User: What is the target, and where does the binder sit?

Model: It is RNA polymerase subunit sigma-24 from Alphaproteobacteria, possibly just one domain. The site is mostly helical, with hydrophobic patches, several arginines and some loops. All structures and binding outcomes here are computer predictions, not measurements.

User: The target sequence is: MNDYVRSLRRYALVLTRDTDAAEDLVQDTLTKAIAAADSWQPGSDMRVWLFRILHNTHMSERRRARVRDDARLMLPEAVDDSDPTTRIELQQVLDALSELPEAQRLPIVLVALKEMSYAEAARTLDVPLGTFYSRLGRGREALRKIVGGMKTTRLKLVV

The starting binder, a 90-residue minibinder, is: SELEEQKEHVSRILKISKLILKLLKKAVKNNDDEDFKESAADTIEDIESLIEQTENVGDDAEEIAKLEDQTLDHFVLAIALIVTYEKKQQ

In the binder's third helix, Val83 rests against target Leu73. What is your call on V83K: keep, cut or indifferent?

Model: Indifferent; predicted binding is flat. Lysine still touches Leu73, probably using its carbon stem, but brings a positive charge near target Arg17. The starting design stays.

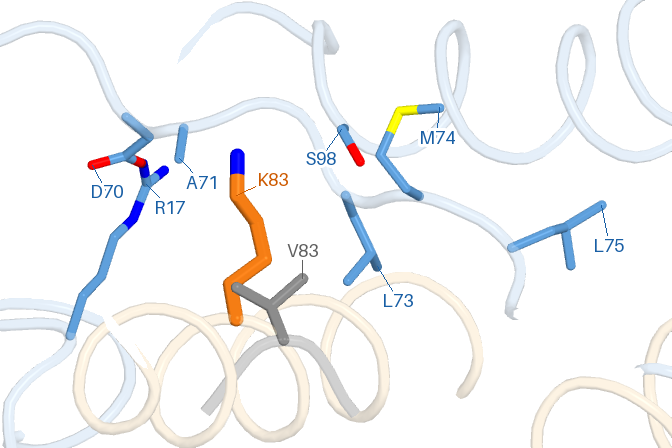
V83K near target Arg17 and Leu73, with the old side chain gray, the new one orange and target residues blue. Only one of the repeated predictions is pictured each time, with dashes for its possible hydrogen bonds; the text follows the consensus of the predictions, so the two can differ.

User: Binder Leu72, also in helix three, contacts target Leu143 and Arg144. Does the L72M variant bind more tightly?

Model: No, about as tightly in the model, so it is not adopted. Methionine keeps Leu143 and trades Arg144 for Val147, apparently one serviceable hydrophobic fit for another.

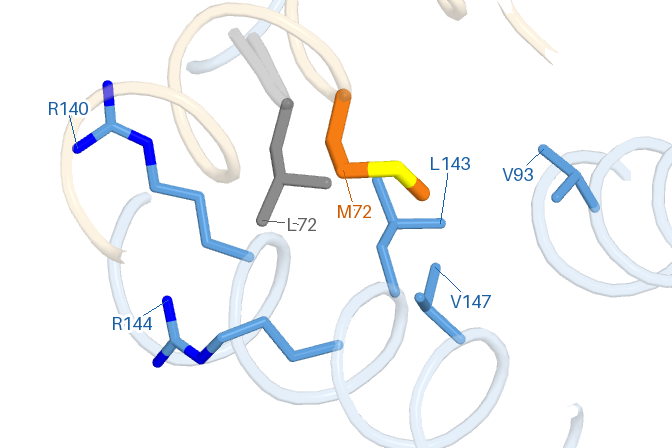
L72M with target Leu143, Arg144 and Val147.

User: Another candidate pairs L72K at that position with V76S, where the valine lies against target Arg105 and Ile108. Up, down or flat?

Model: Far down, by prediction, with no reliable pose from which to read contacts. Losing two neighboring hydrophobic side chains plausibly undermines the interface, though neither substitution can be blamed alone.

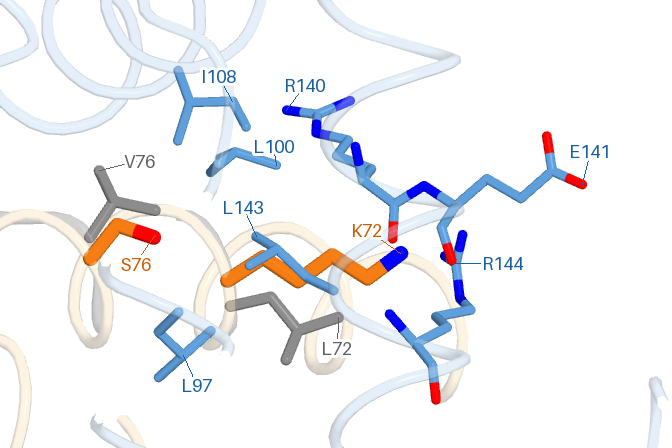
L72K and V76S laid onto the earlier design's pose, near target Ile108, Leu143 and Arg144.

User: In the binder's second helix, Asp46 only grazes target Arg10 and Lys114. Is binding diminished with D46E?

Model: No, it is predicted to be enhanced. Glutamate, one carbon longer, forms a salt bridge with Arg10. That reach may help, although contacts also shift elsewhere, with binder Leu77 gaining target Val109. This becomes the best design so far.

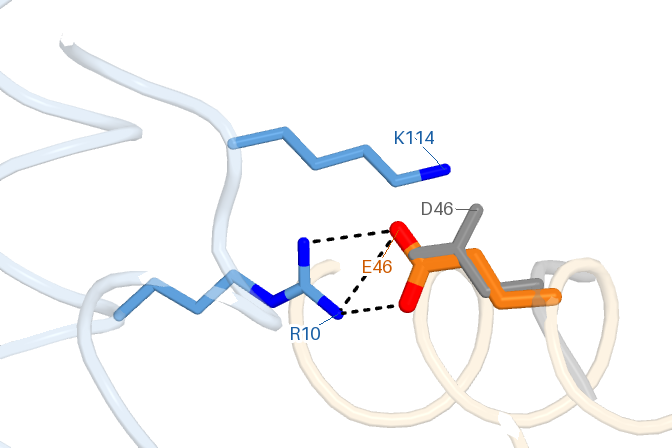
D46E with target Arg10 and Lys114.

User: In helix one, binder Arg12 hydrogen-bonds to the backbone of target Gly148 and Met150, while Ile20 hardly reaches target Leu90. Would you expect R12F with I20V to loosen the hold?

Model: Yes, the modelled hold loosens. Phenylalanine lies against target Val147, Met150, Lys151 and Arg154, while valine remains marginal. The lost hydrogen bonds may matter, as may binder Ile16 leaving target Val93 and Val147, but the substitutions are not separated.

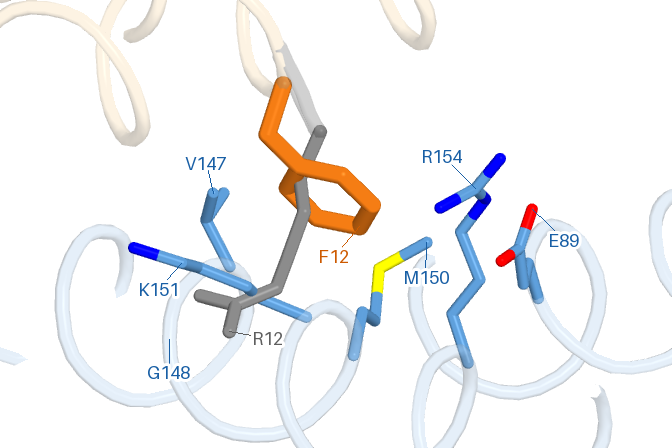
R12F with target Val147, Met150, Lys151 and Arg154.

User: Binder Ile13 touches target Val147, and binder Leu23 touches target Val79. What do I13L and L23F together do to affinity?

Model: Nothing meaningful; predicted affinity holds steady, and neither is kept. Leucine almost loses Val147, while phenylalanine spreads across target Leu75, Val79 and Leu90. A loss and a gain may cancel, or both may be minor.

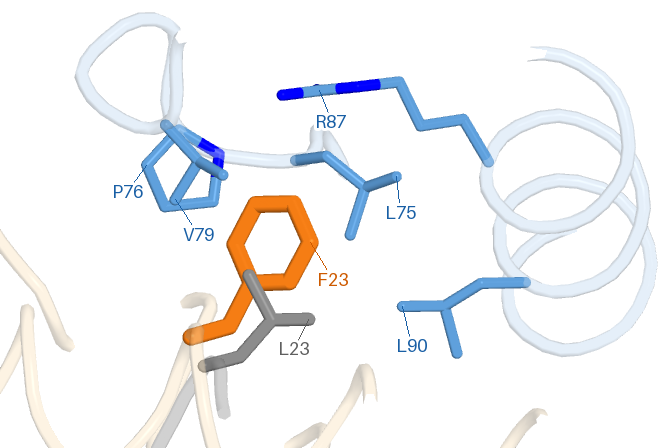
L23F with target Leu75, Val79 and Leu90.

User: Binder Phe75 just brushes target Leu97 and Val147. Keep, cut or indifferent on F75M?

Model: Indifferent; computed binding is level. The flexible methionine settles against Val147, but that contact seems to add little.

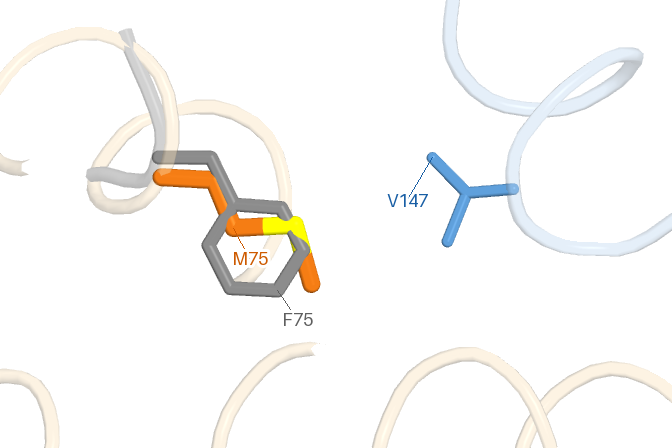
F75M beside target Val147.

User: Binder Leu77 nestles against target Val109, Ala112 and Leu113. Does L77H bind more tightly than the best design so far?

Model: No, less tightly, the model predicts. Histidine scarcely touches Ala112 and Leu113, the pose shifts, and binder Ile13 and Ile16 lose target Val147. A polar ring probably suits this hydrophobic patch poorly.

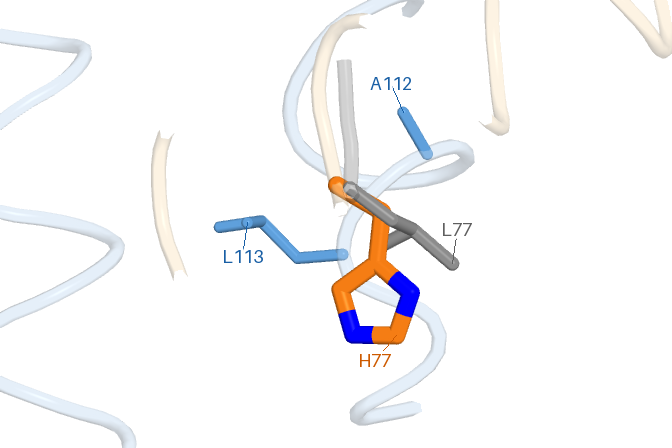
L77H near target Ala112 and Leu113, with the old binder laid onto the new pose.

User: Binder Asp69 forms salt bridges with target Arg140 and Arg144, and binder Glu86 leans on target Pro76. Up, down or flat after D69N with E86P?

Model: Flat in the prediction, so both are set aside. Asparagine still touches Arg140 and hydrogen-bonds to Arg144, perhaps compensating for the lost charge. Proline makes no lasting target contact.

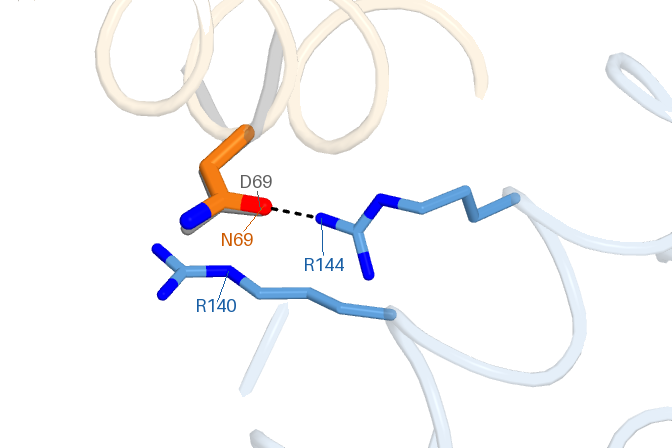
D69N with target Arg140 and Arg144.

User: Binder Leu19 sits against target Thr86 and Leu90. Does L19K diminish binding?

Model: No, predicted binding is undiminished, though no better. Lysine keeps both contacts and bridges to target Glu89, but binder Lys15 loses its own bridge there. One pairing seems simply to replace another.

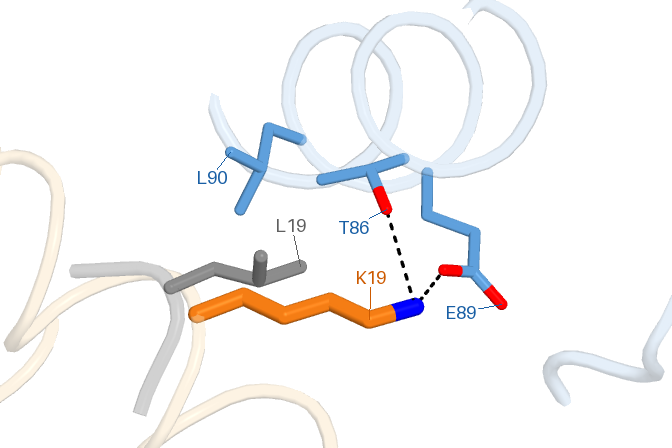
L19K with target Thr86, Glu89 and Leu90.

User: Binder Val76 still meets target Arg105 and Ile108. Would V76L alone loosen the hold?

Model: Yes, it is expected to loosen. Leucine keeps those contacts and adds target Val109, but the bridges from binder Glu46 to target Arg10 and from binder Asp69 to target Arg140 disappear. The extra bulk may nudge the binder out of its best fit.

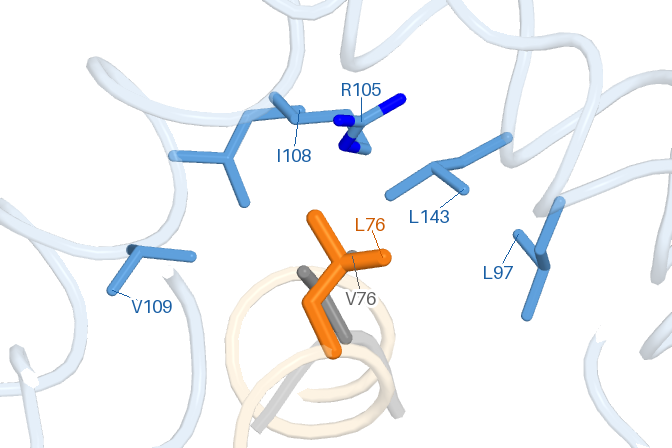
V76L with target Arg105, Ile108 and Val109.

User: Binder Ile82 touches Pro76 in a target loop. What does I82M do to affinity?

Model: It lowers the predicted affinity. Methionine finds no stable contact, and binder Leu77 loses target Val109. The stiffer, branched isoleucine may support this region better.

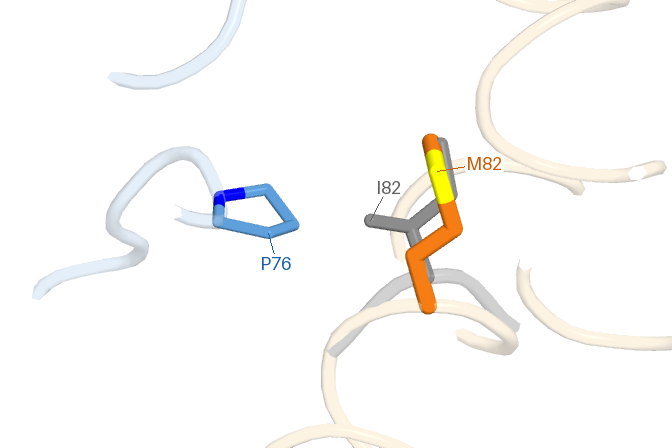
I82M beside target Pro76.

User: Binder Glu46 pairs with target Arg10, and binder Ala80 contacts target Val14. What is your call on E46K with A80S?

Model: Indifferent; modelled binding is about the same, so Glu46 and Ala80 stay. Lysine loses the bridge and sits near target Lys114, a like charge. However, serine keeps Val14 and hydrogen-bonds to target Arg17, while binder Asp42 bridges to Arg10. These may compensate, so the Glu46 bridge does not look indispensable.

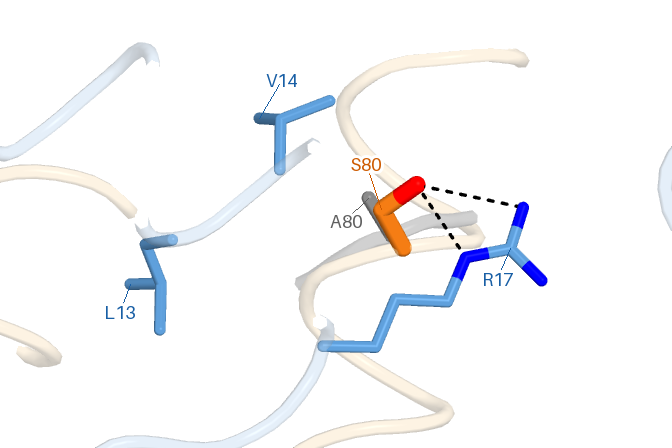
A80S with target Leu13, Val14 and Arg17.

User: Binder Asp35 bridges to target Arg9 but lies near the negative target Glu23, and binder Glu86 touches target Pro76. Does D35N with E86L bind more tightly?

Model: Yes, more tightly by prediction. Asparagine gives up the bridge but still touches Arg9 and hydrogen-bonds to Glu23, while leucine covers target Leu73, Leu75 and Pro76. Relieved repulsion and added hydrophobic contact could each contribute. Both carry forward in the new best design so far.

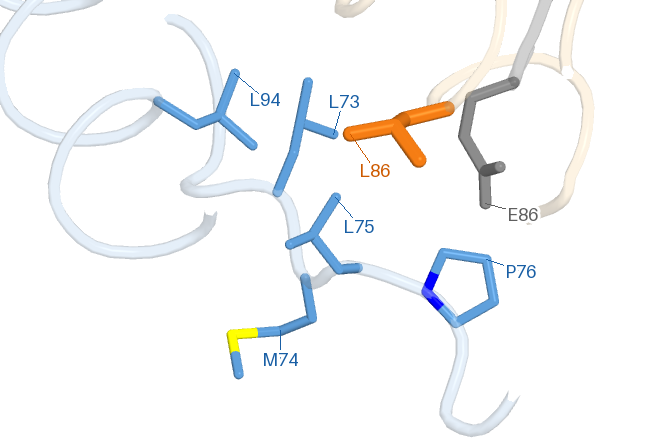
E86L with target Leu73, Leu75 and Pro76.

User: Binder Glu38 forms a salt bridge with target Arg6, and binder Thr43 hydrogen-bonds to target Arg10. Up, down or flat after E38M with T43Y?

Model: Sharply down in the model. Methionine has no consistent contact, and tyrosine lies against Arg10 without the hydrogen bond. These arginines likely need polar partners, though each substitution's share is unknown.

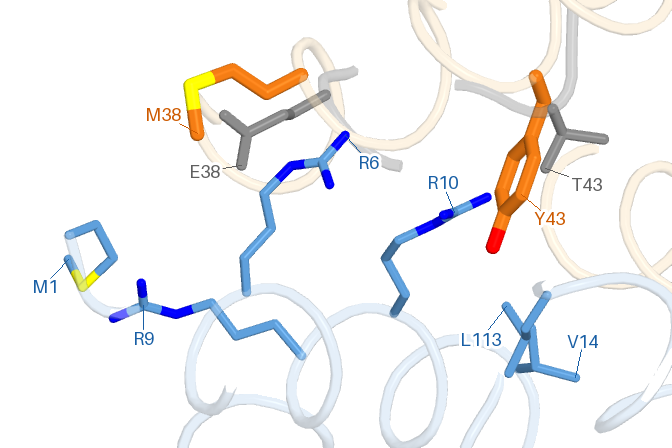
T43Y and E38M with target Arg6, Arg9 and Arg10.

User: Binder Phe36 rests on target Thr19. Is binding diminished with F36V?

Model: Yes, predicted binding is diminished. Valine still touches Thr19, so that contact does not explain the drop. The smaller side chain may give less support to its surroundings, since binder Asp33 loses Thr19.

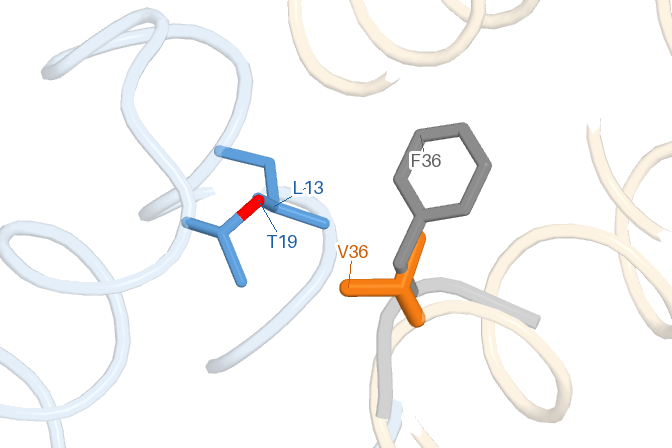
F36V with target Leu13 and Thr19.

User: Which design is best overall?

Model: The one carrying D35N, D46E and E86L, which has a confidently modelled interface and is predicted to bind better than the start.

Its sequence is: SELEEQKEHVSRILKISKLILKLLKKAVKNNDDENFKESAADTIEEIESLIEQTENVGDDAEEIAKLEDQTLDHFVLAIALIVTYLKKQQ

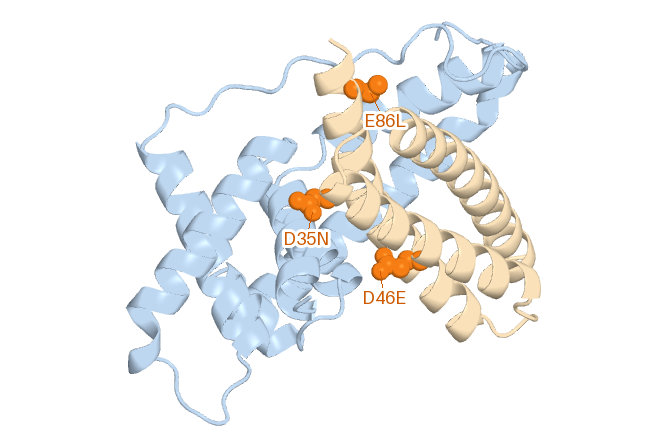
The final complex, with the target pale blue, the binder pale orange and side chains that differ from the start as orange spheres.

User: What does this target want from a binder?

Model: The predictions favor a closely fitted hydrophobic face on the binder's third helix: leucine or methionine at 72 against target Leu143, compact Val76 against target Ile108, and Leu77 on target Val109, Ala112 and Leu113. They also favor retaining Ile82 and, in helix two, the large Phe36.

Around that face, they favor polar partners for the target's arginines: Glu38 and Asp42 for Arg6, Thr43 and Glu46 for Arg10, and Asp69 and Asp73 for Arg140. Binder Asn35 beside target Glu23 and binder Leu86 on the target's Leu73 loop are favored as a pair. In helix one, Arg12 supplies backbone hydrogen bonding and Ile16 covers target Val93 and Val147.

The predictions argue against polar residues in the hydrophobic center, extra bulk at 76, and stripping the polar groups from 38 and 43 together. Binder positions 19, 75 and 83 tolerate the substitutions tried, but a new contact alone does not promise better predicted binding.